Student: The site centers on a strand glutamate in the target, a BrnT family toxin from Marispirochaeta, which faces arginines on a nanobody.

Target sequence: MEIIWDSKKNRANLKKHGISFEEASDLFKAPNGLILELYDFEHSIEEDRIISIGPILRGTIVVVSVERDDGNTISIISARFATKKEQTLYSEEIARISHE

Starting nanobody: QVQLVESGGGLVQAGGSLRLSCAASERTLRAYSMGWFRQAPGKEREFVAAIRRRGGSTDYADSVKGRFTISRDNNKNTISLQMNSLKPEDTAVYYCAATRLRALIRDSQSYLHWGQGTQVTVSS

The predicted pose of the binder on its target:
Amino acid sequence: MEIIWDSKKNRANLKKHGISFEEASDLFKAPNGLILELYDFEHSIEEDRIISIGPILRGTIVVVSVERDDGNTISIISARFATKKEQTLYSEEIARISHE
Amino acid sequence: QVQLVESGGGLVQAGGSLRLSCAASERTLRAYSMGWFRQAPGKEREFVAAIRRRGGSTDYADSVKGRFTISRDNNKNTISLQMNSLKPEDTAVYYCAATRLRALIRDSQSYLHWGQGTQVTVSS
Repeated sequence: MEIIWDSKKNRANLKKHGISFEEASDLFKAPNGLILELYDFEHSIEEDRIISIGPILRGTIVVVSVERDDGNTISIISARFATKKEQTLYSEEIARISHE
Repeated sequence: QVQLVESGGGLVQAGGSLRLSCAASERTLRAYSMGWFRQAPGKEREFVAAIRRRGGSTDYADSVKGRFTISRDNNKNTISLQMNSLKPEDTAVYYCAATRLRALIRDSQSYLHWGQGTQVTVSS
């Protein structure tokens, strides 16, 4: 799996949200990190747009990305810390794992 | 909302082949990673194979690696499991399952949506 991004978007994201795409990419590199992947049906017109929610060292983040090369390449578009609602969604989905 | 229907099970002699199919909606196949699990009588359900949405990366249990192939058919809206060189120990009910959690695709508890299963019996 390869993780890529546009450097201008990375700099803008760091300025706007306080998180670089280098740091956000840790979400995809953690071998046992649980990632909730939500398919963005509204915005997946020509490319698959994915909303990934999960942990990095500094907290729970939300990464918007496009998948390419049959899912072998992830192109990060934006990254930010999760809102309380998003943290709750993530926690509820993880809690469902404990039930069959 | 998410409905999965397995087919293609049956009786086959050892060394033979079967192809299982899991029918799902286009929306499900775009949004979820898919897995095959199996359960023999008196045993725990075990991981067989998984494929990420859009036919990306695949993963296989060691016991089936090299013999089984998971694939996606976007034209038929199915996920298939091609099973070659079948052995009596492959006898089980095979289940298709779906998850939107990335890191635990081998863990049956990470899958929230399951089909009803299809029986595979391999005679010696």

Numbering runs sequentially along each chain. How are substitutions judged?

Tutor: Every structure is computed, and every effect reflects a model's rating of the interface, not a measurement. Each candidate is compared with the template, the best design so far. That glutamate is the target's Glu37, and all substitutions are in the nanobody.

Student: What does leucine in place of Ala103, in CDR3, do?

Tutor: It brings a large predicted loss. Alanine rests against the target's Leu34, whereas the leucine candidate has no reliable pose. Space may be tight here.

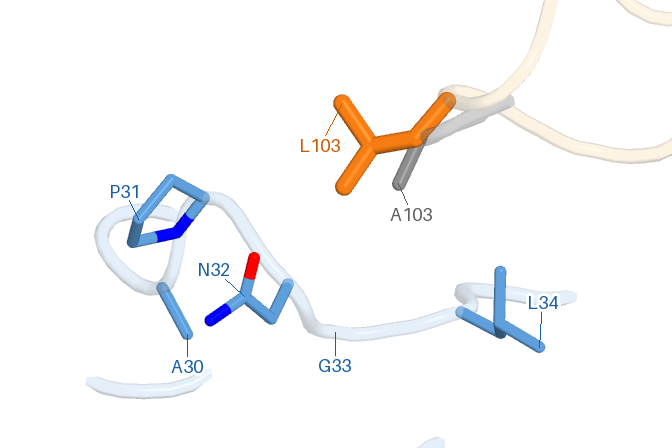
Leucine in place of Ala103 near the target's Gly33 and Leu34, with the old side chain gray, the new orange and target residues blue. Each close-up shows one of several predicted models, with close polar atoms joined by dashes; the text counts only contacts that most of the models share.

Student: And valine in place of Leu101, also in CDR3?

Tutor: That scores above the start and becomes the template. Leucine touches the target's Leu36, Ile94 and Ile97; valine keeps only Ile97. The shorter side chain may let the nanobody settle differently, since its Arg27 gains hydrogen bonds to the target's backbone at Phe41 and Ser44.

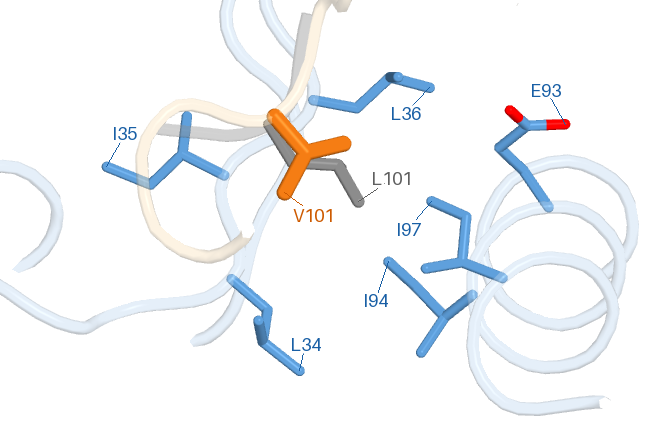
Valine in place of Leu101, with the target's Leu36, Ile94 and Ile97.

Student: What about serine in place of Arg30, in CDR1?

Tutor: It ranks far worse. Arginine lies against the target's Tyr39 and forms a salt bridge with Asp48. Serine offers neither that reach nor that charge, and no dependable pose emerges.

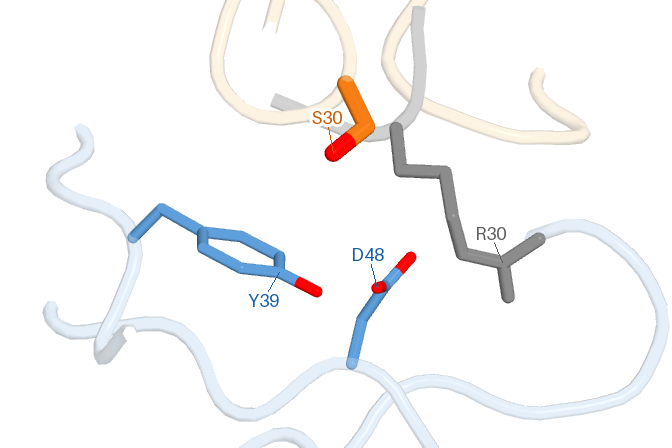
Serine in place of Arg30, with the target's Tyr39 and Asp48.

Student: Isoleucine in place of Leu104, in CDR3?

Tutor: A predicted loss. Both side chains touch the target's Leu34 and Ile97, so their contacts don't explain it.

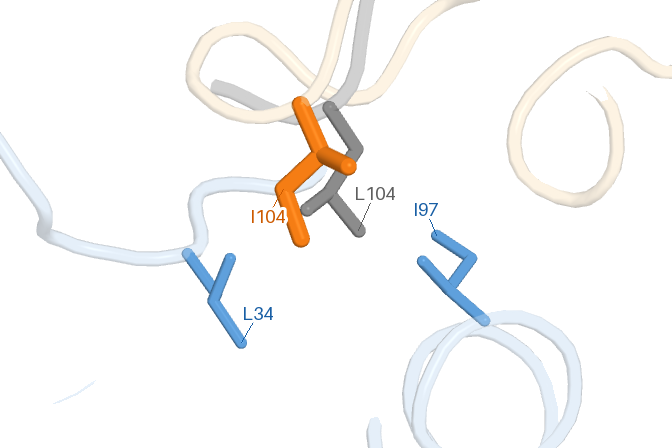
Isoleucine in place of Leu104, with the target's Leu34 and Ile97.

Student: How does methionine in place of Ala31, in CDR1, fare?

Tutor: It scores far below the template. Alanine's methyl group nestles against the target's Tyr39 and Phe41. Methionine leaves the placement uncertain, perhaps because it cannot fit beside those rings.

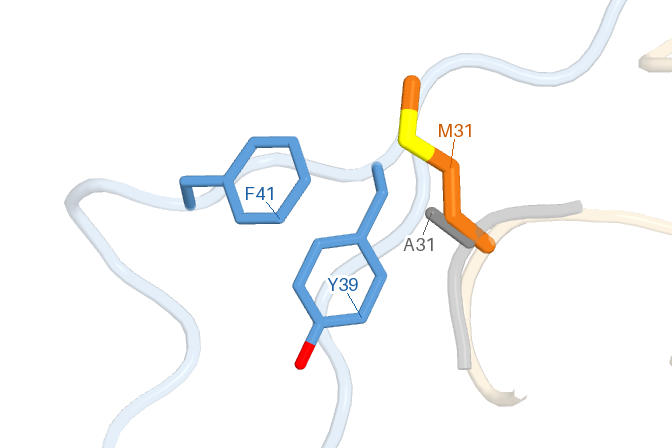
Methionine in place of Ala31, with the target's Tyr39 and Phe41.

Student: And isoleucine in place of Arg30?

Tutor: It is predicted to be strongly deleterious. Isoleucine still touches the target's Tyr39, but the salt bridge to Asp48 disappears. Together with serine, this suggests the position needs a long, positive side chain.

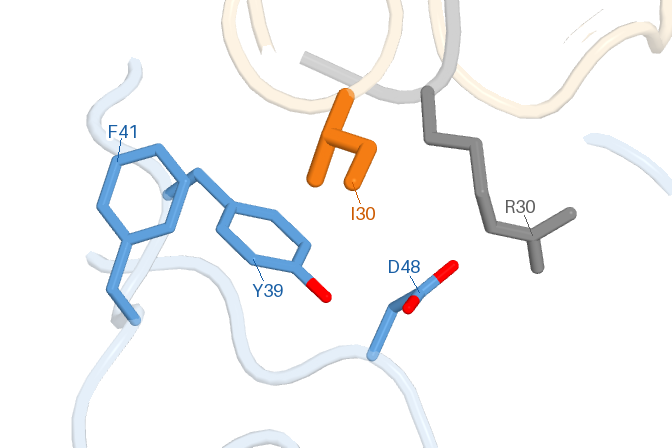
Isoleucine in place of Arg30, with the target's Tyr39, Phe41 and Asp48.

Student: Suppose we combine valine in place of Ala103, serine in place of Leu104 and glycine in place of Ser110?

Tutor: The candidate ranks far worse, with no trustworthy pose. In the template, these CDR3 residues line the target around Leu34 and Ile97. The substitutions add bulk at 103 and remove it at 104 and 110, but their effects cannot be separated.

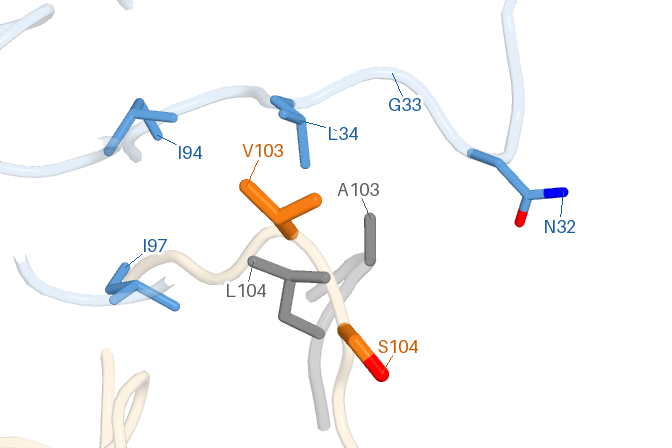
Valine in place of Ala103 and serine in place of Leu104, laid onto the template's pose near the target's Leu34 and Ile97.

Student: What about aspartate in place of Ser110?

Tutor: The predicted loss is large, and the model cannot place the nanobody reliably. Serine sits against the target's Ile97, where a charge would plausibly be costly to shield from water.

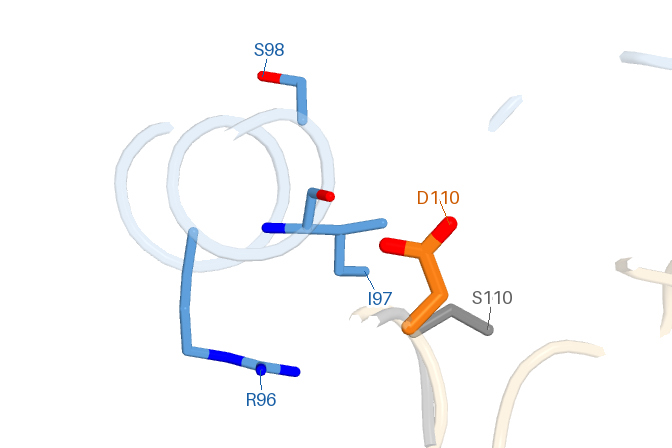
Aspartate in place of Ser110, overlaid on the template's pose beside the target's Arg96 and Ile97.

Student: Take isoleucine in place of Ala31, glycine in place of Arg53 and serine in place of Gln109.

Tutor: That scores far below the template, without a convincing pose. Glycine cannot make the salt bridges from CDR2's Arg53 to the target's Glu37 and Glu67. Isoleucine may crowd Tyr39, and serine may fall short of glutamine's hydrogen-bond partners, the target's His99 and Glu100. Any could contribute.

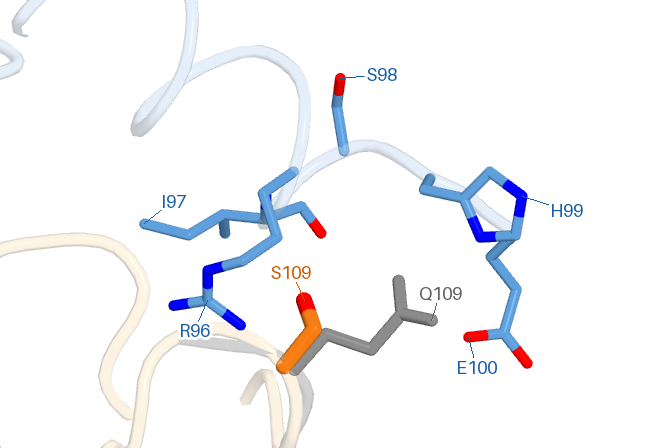
Serine in place of Gln109, overlaid on the template's pose near the target's Ile97, His99 and Glu100.

Student: And glycine in place of Ala103, isoleucine in place of Asp107 and lysine in place of Gln109?

Tutor: This CDR3 combination is predicted to be beneficial, and is the new template. Alanine only grazes the target, while glycine forms a backbone hydrogen bond with its Gly33. Isoleucine packs against the target's Ile97, a hydrophobic surface that aspartate hardly reaches. Lysine gives up glutamine's hydrogen bonds but lies along Ile97 and His99. No single substitution can take the credit.

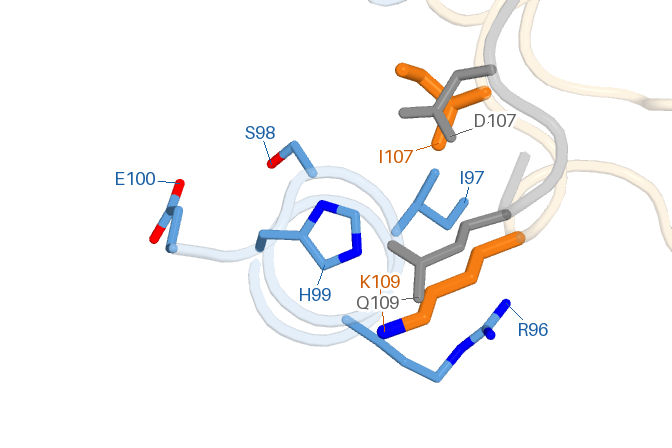
Lysine in place of Gln109 and isoleucine in place of Asp107, with the target's Ile97 and His99.

Student: How about glycine in place of Ala31, tyrosine in place of Arg100 and threonine in place of Gly103?

Tutor: Together they rank far worse. Glycine loses the target's Phe41 and scarcely meets Tyr39. Tyrosine keeps the CDR3 backbone bond to Glu37 but loses Leu36, and threonine trades the Gly33 bond for contacts with Leu34 and Ile35. Weaker packing on the aromatic rings is one possible cause.

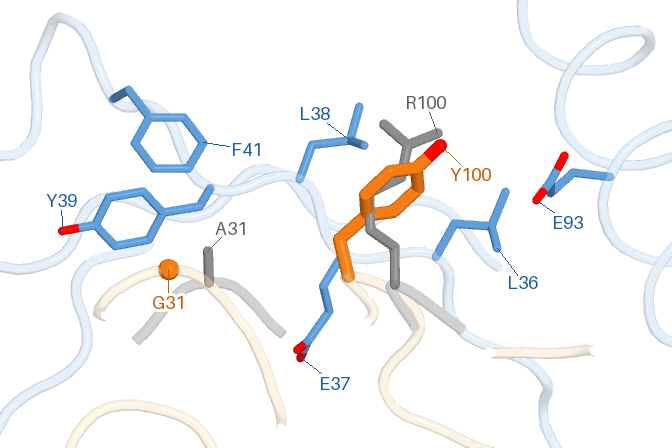
Tyrosine in place of Arg100 and glycine in place of Ala31, with the target's Leu36, Glu37, Tyr39 and Phe41.

Student: Glycine in place of Ser110, by itself?

Tutor: It scores below the template. Serine's contact with the target's Ile97 goes, and glycine finds no stable partner. Given the aspartate result, a small, uncharged side chain seems to suit this spot.

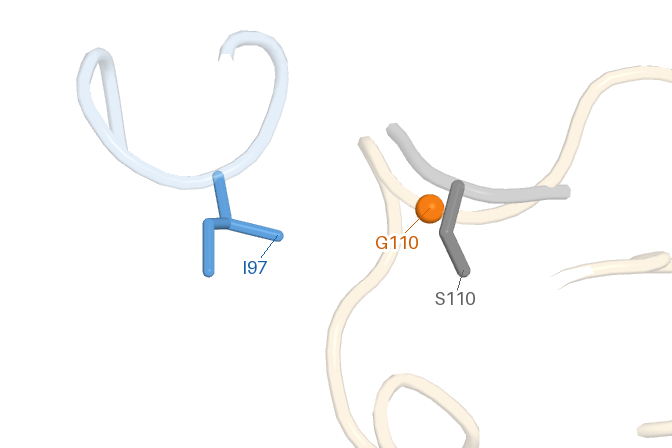
Glycine in place of Ser110, with the target's Ile97.

Student: What of asparagine in place of Arg53, phenylalanine in place of Val101 and asparagine in place of Arg102?

Tutor: A large predicted loss follows. Asn53 loses the salt bridges to the target's Glu37 and Glu67, and Asn102 swaps a backbone bond with Ile35 for a hydrogen bond to Glu37. Phenylalanine touches more of the target than valine does, including Leu36 and Ile94. Removing positive charge near the glutamates may matter, though nothing isolates it.

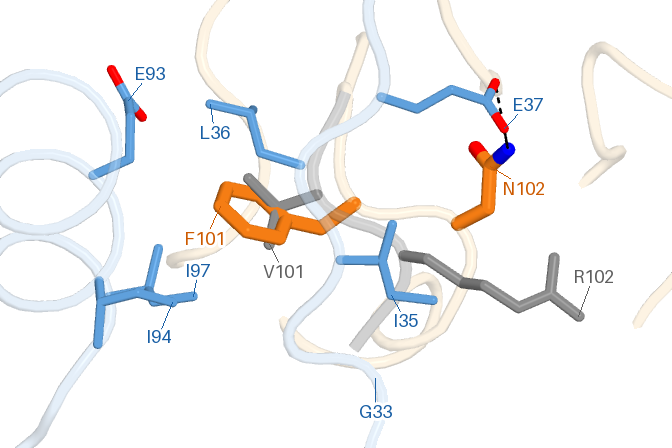
Phenylalanine in place of Val101 and asparagine in place of Arg102, with the target's Ile35, Leu36, Glu37 and Ile94.

Student: And tyrosine in place of Arg53, serine in place of Gly55 and serine in place of Arg102?

Tutor: That is predicted to be strongly deleterious, and the pose is unresolved. Again two arginines near the target's Glu37 are gone. In the template, CDR2's Gly55 also bonds to the backbone of the target's Asp70, so the blame may be shared.

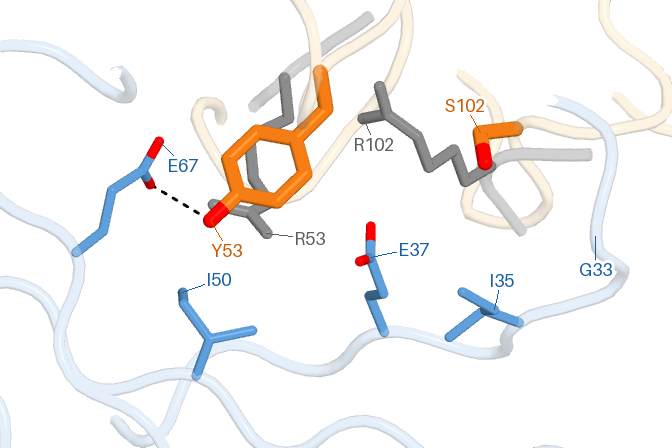
Tyrosine in place of Arg53 and serine in place of Arg102, with the target's Ile35, Glu37 and Glu67.

Student: What does serine in place of Gly55 do alone?

Tutor: It ranks worse. The backbone bond to the target's Asp70 vanishes, and serine makes no lasting contact. Glycine may allow a backbone shape that serine finds awkward.

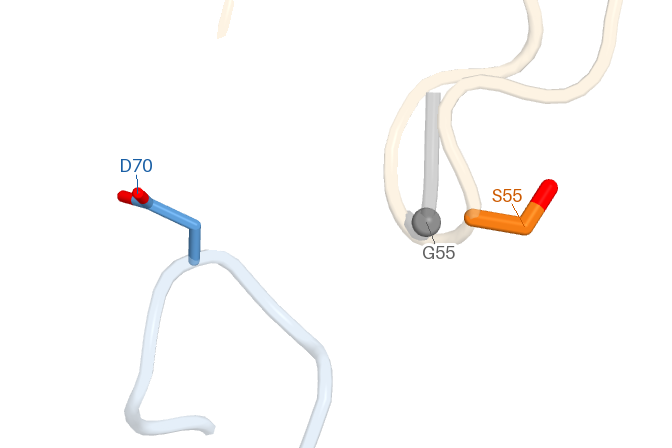
Serine in place of Gly55, with the target's Asp70.

Student: And alanine in place of Leu104?

Tutor: A predicted gain, so it is carried forward. Alanine keeps the target's Ile97 and releases Leu34, which the nanobody's Val101 now touches. The nanobody's Arg100 gains a salt bridge to Glu93, although Gly103 loses its bond to Gly33. Less bulk may let CDR3 settle better; the salt bridge alone is no explanation, since it also appears with isoleucine at 104.

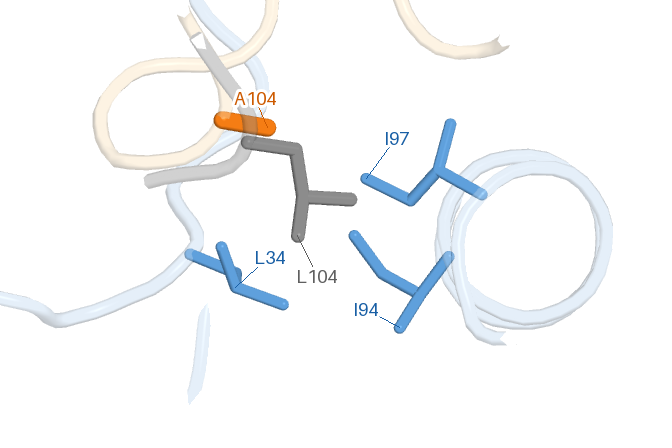
Alanine in place of Leu104, with the target's Leu34, Ile94 and Ile97.

Student: Which design is best overall?

Tutor: This one, carrying Val101, Gly103, Ala104, Ile107 and Lys109. It ranks far better than the start, with a confidently predicted interface.

Final nanobody: QVQLVESGGGLVQAGGSLRLSCAASERTLRAYSMGWFRQAPGKEREFVAAIRRRGGSTDYADSVKGRFTISRDNNKNTISLQMNSLKPEDTAVYYCAATRVRGAIRISKSYLHWGQGTQVTVSS

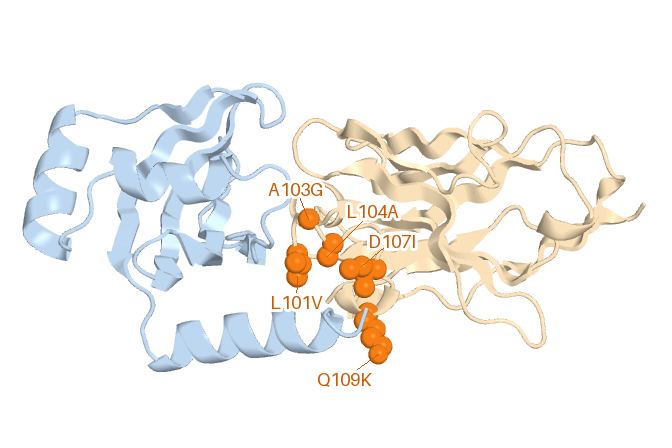
The final complex, with the target pale blue, the nanobody pale orange and side chains that differ from the start as orange spheres.

Student: So what does this target want from a binder?

Tutor: The predictions favor arginines facing its acidic residues: Arg30 at the target's Asp48, and Arg53 and Arg54 at Glu37 and Glu67. Support is firmest for Arg30, since Arg53 changes only in combinations and Arg54 never does. The nanobody's Arg100 and Arg102 pair their backbones with the target's Glu37 and Ile35, and Gly55 does the same with Asp70.

Elsewhere they favor compact residues: alanine at 31 against the target's Tyr39 and Phe41, glycine or alanine at 103, and valine at 101, alanine at 104 and serine at 110 around Ile97. Isoleucine at 107 and lysine at 109 are supported only as part of a combination. They disfavor bulk at 31 or 103, aspartate or glycine at 110, serine at 55, and losing the positive charges that meet the target's acidic side chains.